Designing a minibinder against a bacterial DUF1572 domain-containing protein

Target sequence: MTATGNPALLDIARRRLVTHQAGQVRTCLQALNDGQLWWRANEESNAVGNLVLHLCGSTHFYIGHGVGNSGYVRNRDAEFAEPGPVAKSDLLARFDAAMTEADRVLSDVDPAHLDETTDRAGKTATYAELILNQVLHFTAHTGQIVFATKLIQTRIIHEVWKTTPHE

Starting binder: MFPDPNMTIAERRARLQRLVDGMESDADFSSPEGRRVLAMLRRILAMLDFLDDGNAEAALDIGELLLAYYQQRAARRRRR

The two are predicted to dock like this:
């Protein structure tokens, strides 16, 4: 493991969030029709559409604002309350905007400052903590999105799981 | 770059679990930051039961980065 506080942490976090995990989410979104995006297994489970809105909102908040000081004002409850159907094209556009912002913000972080703290995300945390916690949060919800997509369309999953020889 | 191309997901998981178990009694992880780091590592280990291989590799990468980051911070604090 390379030493922390250098570009390797940021490079790996960016690749896992913006390229790897985001790619899996896009594949699921493209594979589901508008009705399937808003299907819920029961009243207590979340539709894929809500999980995508949640990923957009949390990424805008923790990366865009917490790390990048964007001024984003989050409404977490609205992310889950949306009944749909929001069109697939609109969800993809919102998701891509969130990923583009996250990529820009993470590319601008000075690795020497990863240990500095901020209160912008509602509690005191270092920039490294905000970044890694959001990538972890994103990974958990990507798993939920993939699982829900698999329940709806079993064959789509093969494309999401392609592994690449690694770095 | 960390990954050993010969380690399986199961081997990486087992190693991370052993490291986390050792850290639970380590005074270096008793601070609020240390407890947050341990909570995140435990969350990673728990989620591996529900992730397919591609997502499991991502979660392990993040866990290993988090552990290395915090260990380096702890070492700097001891040296002042």
């Amino acid at each position: 493991m390379t030493a922390t506080g250098n570009p390797a942490l940021l490079d790996i976090a960016r690749r896992r969030l913006v390229t790897h995990q985001a790619g899996q989410v896009r594949t699921c979104l493209q594979a589901l029709n508008d009705g399937q995006l808003w299907w819920r297994a029961n009243e207590e489970s979340n539709a894929v559409g809500n999980l995508v809105l949640h990923l957009c909102g949390s990424t805008h908040f923790y990366i865009g604002h917490g790390v990048g000081n964007s001024g984003y004002v989050r409404n977490r409850d609205a992310e889950f309350a949306e009944p749909g159907p929001v069109a697939k094209s609109d969800l993809l556009a919102r998701f891509d905007a969130a990923m583009t912002e996250a990529d820009r913000v993470l590319s601008d972080v000075d690795p020497a400052h990863l240990d500095e703290t901020t209160d912008r995300a509602g509690k005191t945390a270092t920039y490294a903590e905000l970044i890694l916690n959001q990538v972890l949060h994103f990974t958990a919800h990507t798993g939920q999105i993939v699982f829900a997509t698999k329940l709806i369309q079993t064959r789509i999953i093969h494309e999401v799981w392609k592994t690449t020889p690694h770095e | 770059m960390f990954p050993d191309p010969n380690m399986t997901i199961a081997e990486r998981r087992a190693r991370l679990q052993r490291l986390v178990d050792g850290m639970e009694s380590d005074a270096d992880f008793s601070s609020p930051e240390g407890r947050r780091v341990l909570a995140m590592l435990r969350r990673i280990l728990a989620m591996l039961d529900f992730l397919d291989d591609g997502n499991a590799e991502a979660a392990l990468d993040i866990g290993e980065l988090l552990l290395a980051y915090y260990q380096q911070r702890a070492a700097r604090r001891r040296r002042r």

Every structure and outcome here is a computer prediction of the interface, not a laboratory result.

Trial 1. The starting design is the first baseline. Q72L replaces a glutamine in binder helix 3 that lies against target A3 and T4. The binder bearing it is predicted to engage the target far less tightly than the baseline does. No reliable bound arrangement emerges, so contacts cannot explain the loss, though leucine may be too hydrophobic here.

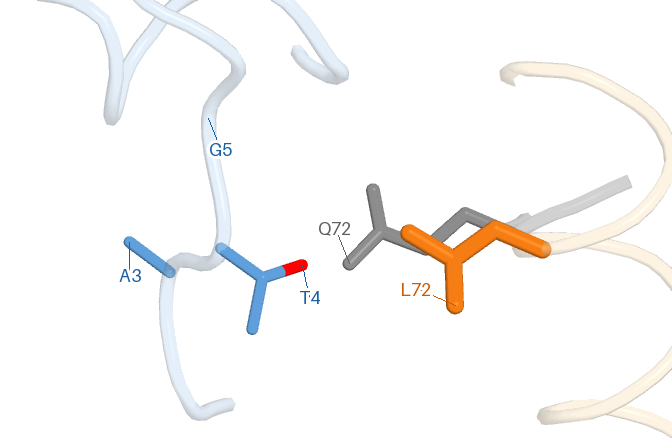
Q72L beside target A3, T4 and G5, with the old side chain gray, the new one orange and target residues blue. Each close-up shows one of several predicted models, with close polar atoms joined by dashes; some don't hold up in repeat predictions, and the text doesn't count them.

Trial 2. M1S, I62Y and Q72V come together. Binder M1 grazes target T2, I62 rests on target L132 and V135, and Q72 meets A3 and T4. So edited, the binder is expected to bind much less strongly, and it cannot be placed with confidence. Tyrosine may crowd the hydrophobic patch, but no substitution is isolated.

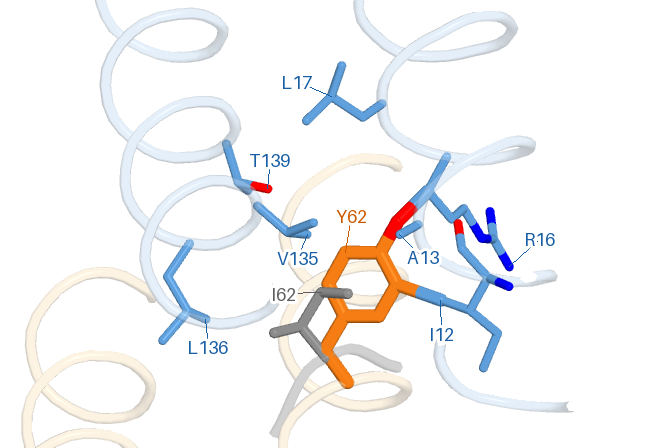
I62Y among target I12, R16, V135 and L136.

Trial 3. E33L and R36G alter helix 2, and A58P alters helix 3. Binder E33 sits near the like-charged target E129, R36 forms a salt bridge with E129, and A58 touches target R16. The trio is predicted to leave a far poorer binder, with no dependable docking. Glycine removes the bridging charge and proline disrupts an established helix, so either could outweigh any relief of repulsion.

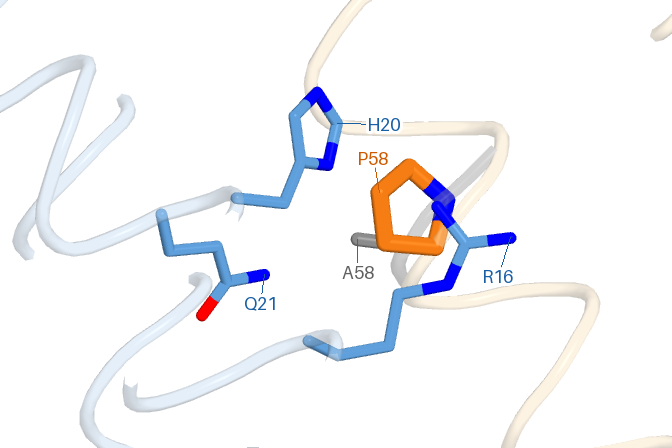
A58P near target R16, H20 and Q21.

Trial 4. D61N changes a helix 3 aspartate that forms a salt bridge with target R16. This binder is modelled as engaging far less tightly than the baseline, and its placement becomes uncertain. Asparagine keeps roughly the same shape, which suggests that the negative charge is what counts.

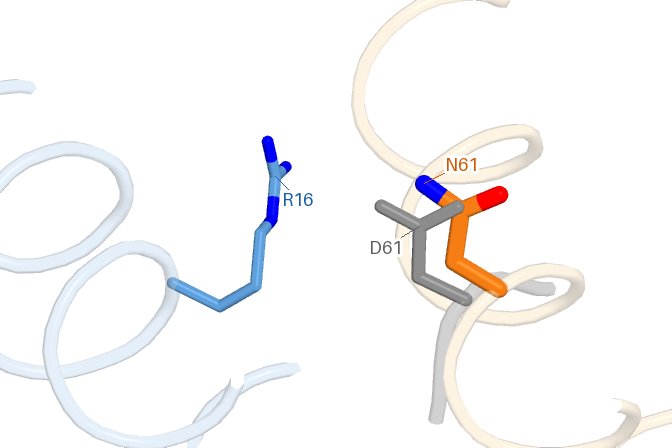
D61N beside target R16.

Trial 5. D52N, Q72D and R76E are combined. Binder D52, in the loop before helix 3, touches target W161, Q72 meets A3 and T4, and R76 pairs with target D115. Binding is expected to be much weaker, and no convincing complex forms. Reversing the charge opposite D115 could be responsible, but the three effects cannot be separated.

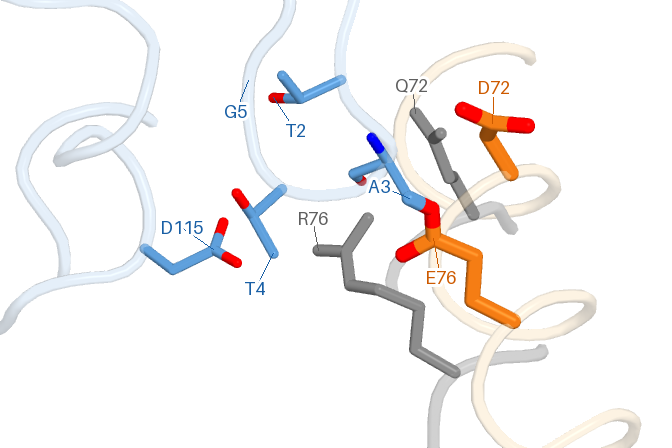
Q72D and R76E near target A3, T4 and D115.

Trial 6. I62V shortens the helix 3 side chain resting on target L132 and V135. It is predicted to make a better binder and becomes the baseline. Valine keeps both contacts, while binder Y69 gains a hydrogen bond to the backbone of target L114 and binder F2 leaves target M1. The smaller side chain may let the helix settle more comfortably.

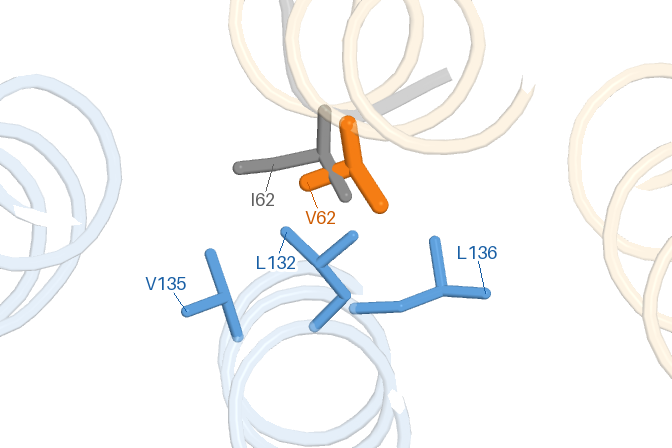
I62V against target L132, V135 and L136.

Trial 7. Q72K changes a glutamine that, in this baseline, makes no lasting target contact. The variant is predicted to engage about as tightly as the baseline and is not kept. Lysine finds no partner either, and binder R43 loses its hydrogen bond to target N133. A long polar side chain seems acceptable here.

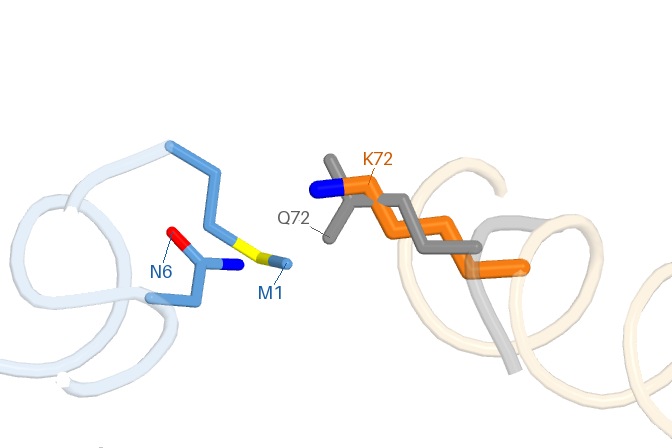
Q72K near target M1 and N6.

Trial 8. D53P replaces an aspartate at the start of helix 3 that has no regular contact with the target. The edited binder is expected to bind more strongly and is carried forward. Proline makes no contact either, but binder D52 gains a salt bridge with target K150, and binder N55 hydrogen-bonds to target Q21 and Q24. Binder R43 loses its bond to N133, and R73 its packing against D115. Proline suits a helix's first turn and may steady its neighbours.

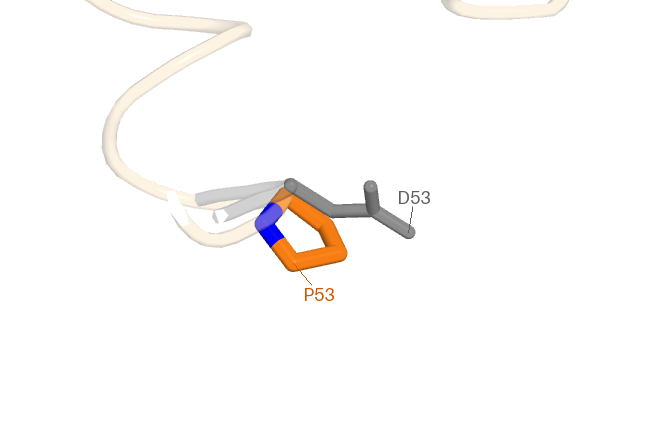
D53P, with no target residue close enough to draw.

Trial 9. E57T removes a helix 3 glutamate that forms a salt bridge with target R16. The prediction is a poorer binder than the baseline. Threonine only brushes R16, and binder N55, D61 and V62 lose contacts with target Q21, I12 and L132, respectively. R16 appears to favor a second acidic partner alongside D61.

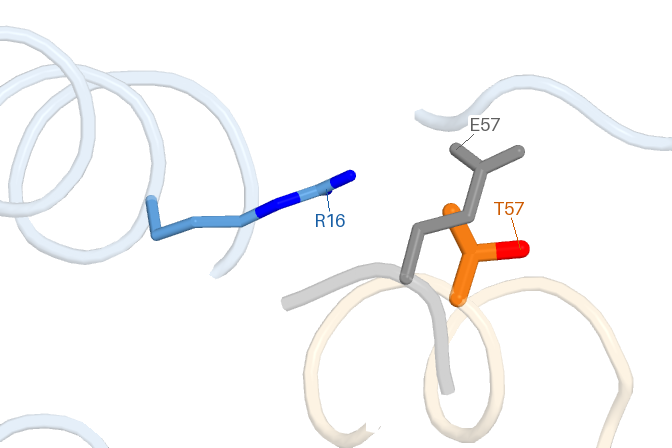
E57T beside target R16.

Trial 10. Y69W enlarges a helix 3 residue that hydrogen-bonds to target D115 and T126 and lies against D115 and A128. This binder is predicted to engage more tightly and becomes the baseline. Tryptophan keeps a hydrogen bond to D115 and covers target L9, T126, A128 and E129, so its broader ring probably fills the site better. Binder L51 and N55 also reach target T139, although the D52–K150 and N55–Q21 links are lost.

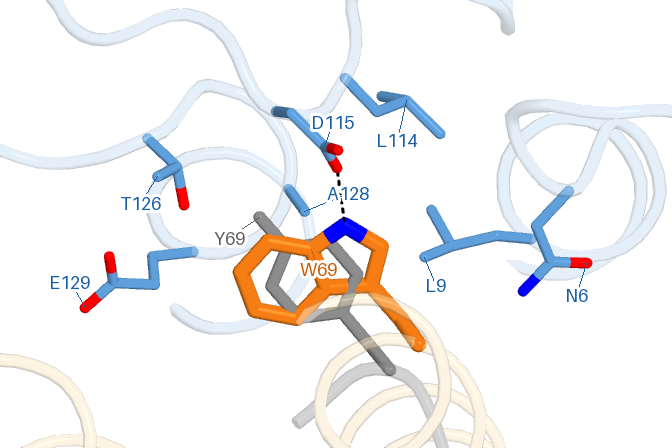
Y69W among target L9, D115, T126, A128 and E129.

Trial 11. G54S adds a side chain early in helix 3, where glycine only skims target R16 and H20. The binder is expected to bind about as strongly as before, and the baseline stays. Serine hydrogen-bonds to target H20 and Q24, but such bonds may merely replace those made with water.

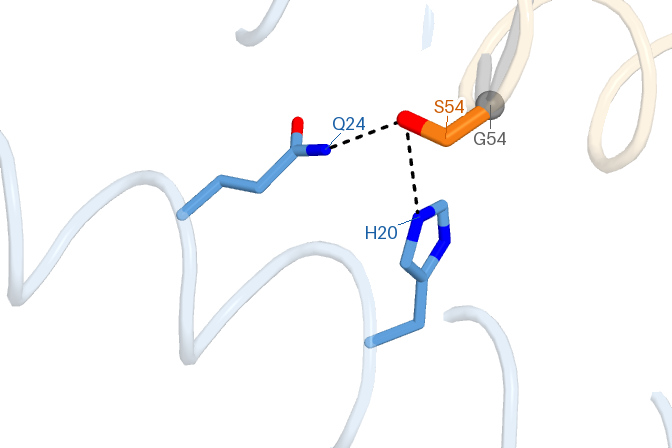
G54S beside target H20 and Q24.

Trial 12. M23A, A58T and W69Y come together. Binder M23, in helix 1, has no stable target contact, A58 touches R16, and W69 spans the site around D115. The set is predicted to leave a far poorer binder. T58 adds contacts with target R16, Q21 and T139, but Y69 covers less than tryptophan did. Undoing trial 10 probably contributes, and M23A might weaken the binder's own fold, though this trial isolates neither.

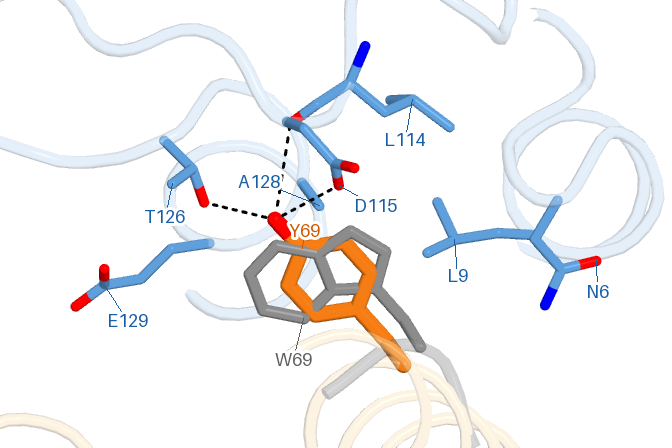
W69Y among target L9, D115, T126, A128 and E129.

Trial 13. P3L, G54S and A58T are combined. Binder P3, in the opening loop, makes no lasting contact, G54 skims R16 and H20, and A58 touches R16. The variant is modelled as engaging more tightly, and all three are carried forward. L3 rests on target I12, S54 hydrogen-bonds to Q24, and T58 bonds to H20 and Q21 while contacting R16 and T139. The D52–K150 and N55–Q21 links return as binder L51 and N55 leave T139. Added hydrophobic contact and a fuller polar network could both help.

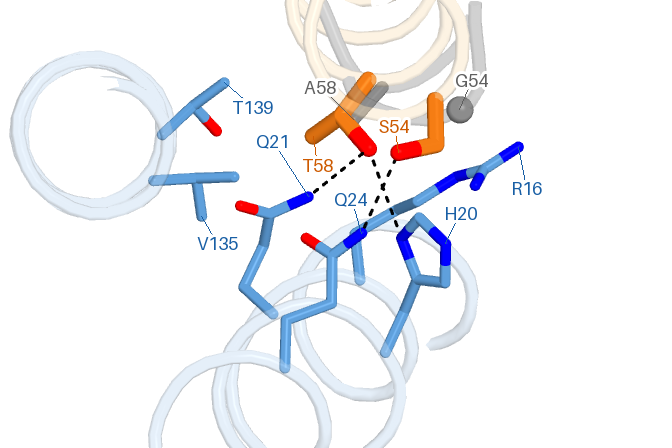
A58T and G54S near target R16, H20, Q21, Q24 and T139.

Trial 14. R73S shortens a helix 3 arginine that holds target D115 through packing, a salt bridge and a backbone hydrogen bond. Binding is expected to be about as strong, so the baseline stays. Serine still hydrogen-bonds to D115, and binder R76 may supply enough positive charge there.

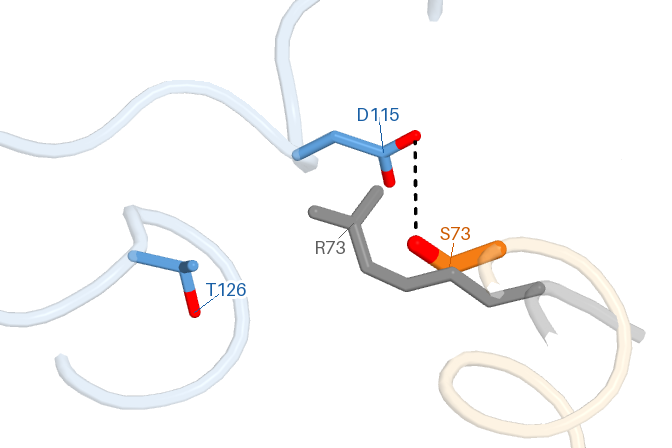
R73S near target D115 and T126.

Trial 15. R80Q alters the binder's last residue, which has no settled contact with the target. It is predicted to leave binding essentially unchanged and is not kept. Glutamine also stays clear of the target, which probably explains the indifference.

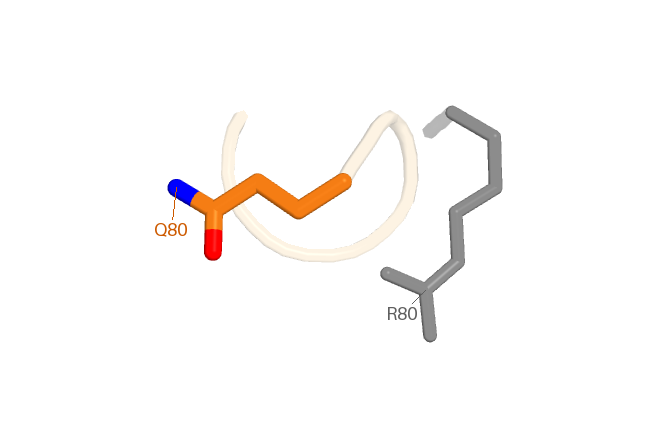
R80Q, with no target residue within drawing range.

Trial 16. L66M swaps a helix 3 leucine lying against target L132. This binder is predicted to engage about as tightly as the baseline, which stands. Methionine keeps L132 and reaches target E129, while binder W69 loses its contact with E129, so the change may amount to an even trade.

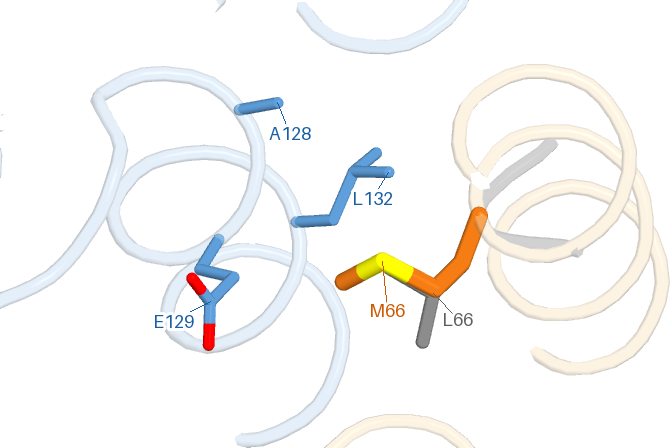
L66M near target A128, E129 and L132.

Trial 17. T58A trims the threonine that contacts target R16, H20, Q21 and T139. The edited binder is expected to bind about as strongly, and threonine is retained. Alanine touches only R16, and the D52–K150 bridge and binder M47's contact with target A140 disappear. With G54S also neutral alone, this points to P3L, or a combined effect, behind the gain in trial 13, though P3L is never tried by itself.

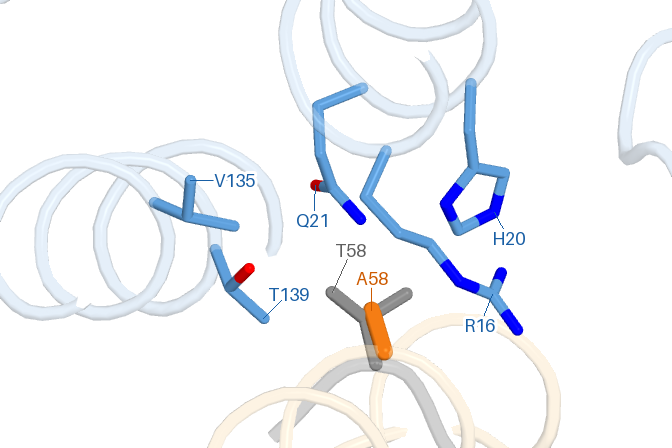
T58A near target R16, H20, Q21 and T139.

Trial 18. W69S removes the ring that covers target L9, T126, A128 and E129 and hydrogen-bonds to D115. It is predicted to leave a far poorer binder than the baseline. Serine hardly reaches D115, and binder R43, D52 and T58 lose polar links elsewhere. The large ring likely anchors this end of helix 3.

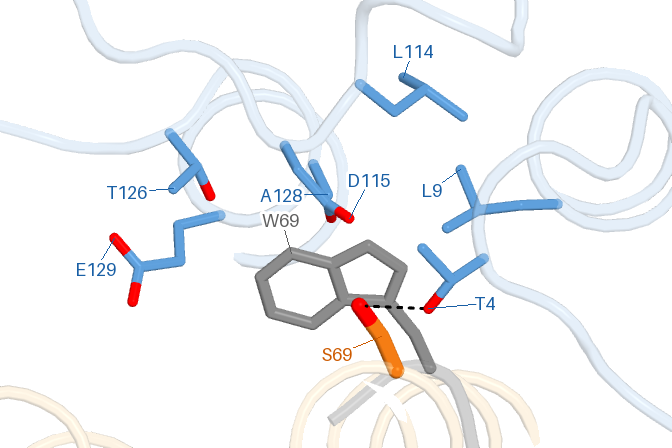
W69S among target L9, D115, T126, A128 and E129.

The best design is that of trial 13, carrying P3L, D53P, G54S, A58T, I62V and Y69W. It has a confidently modelled interface and is predicted to bind far better than the starting design.

Final binder: MFLDPNMTIAERRARLQRLVDGMESDADFSSPEGRRVLAMLRRILAMLDFLDPSNAETALDVGELLLAWYQQRAARRRRR

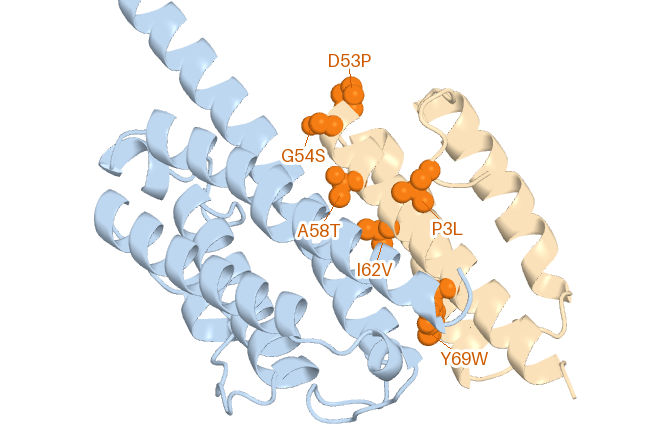
The final complex, with the target pale blue, the binder pale orange and side chains that differ from the start as orange spheres.

For this target, the predictions favor a large aromatic residue at binder position 69, with tryptophan preferred, and acidic residues at 57 and 61 facing target R16. Between these sites, they favor hydrophobic side chains against target L132 and V135: valine over isoleucine at 62, and leucine or methionine at 66. Proline is favored at 53, where helix 3 begins, and leucine at 3 may help by covering target I12.

Binder M40, I44 and M47 cover target L136, and L65 meets L9, I12 and L132, though none is varied. The salt bridges from binder R36 to E129 and R76 to D115 are altered only alongside other substitutions, so keeping them is the cautious choice. Positions 54, 58, 73 and 80 tolerate the single changes tried, and extra hydrogen bonds at 54 or 58 bring no clear predicted gain alone.

The predictions argue against neutralizing 57 or 61, shrinking 69 and placing leucine at 72. Tyrosine at 62 and proline at 58 are also suspect, although that evidence comes only from combined substitutions.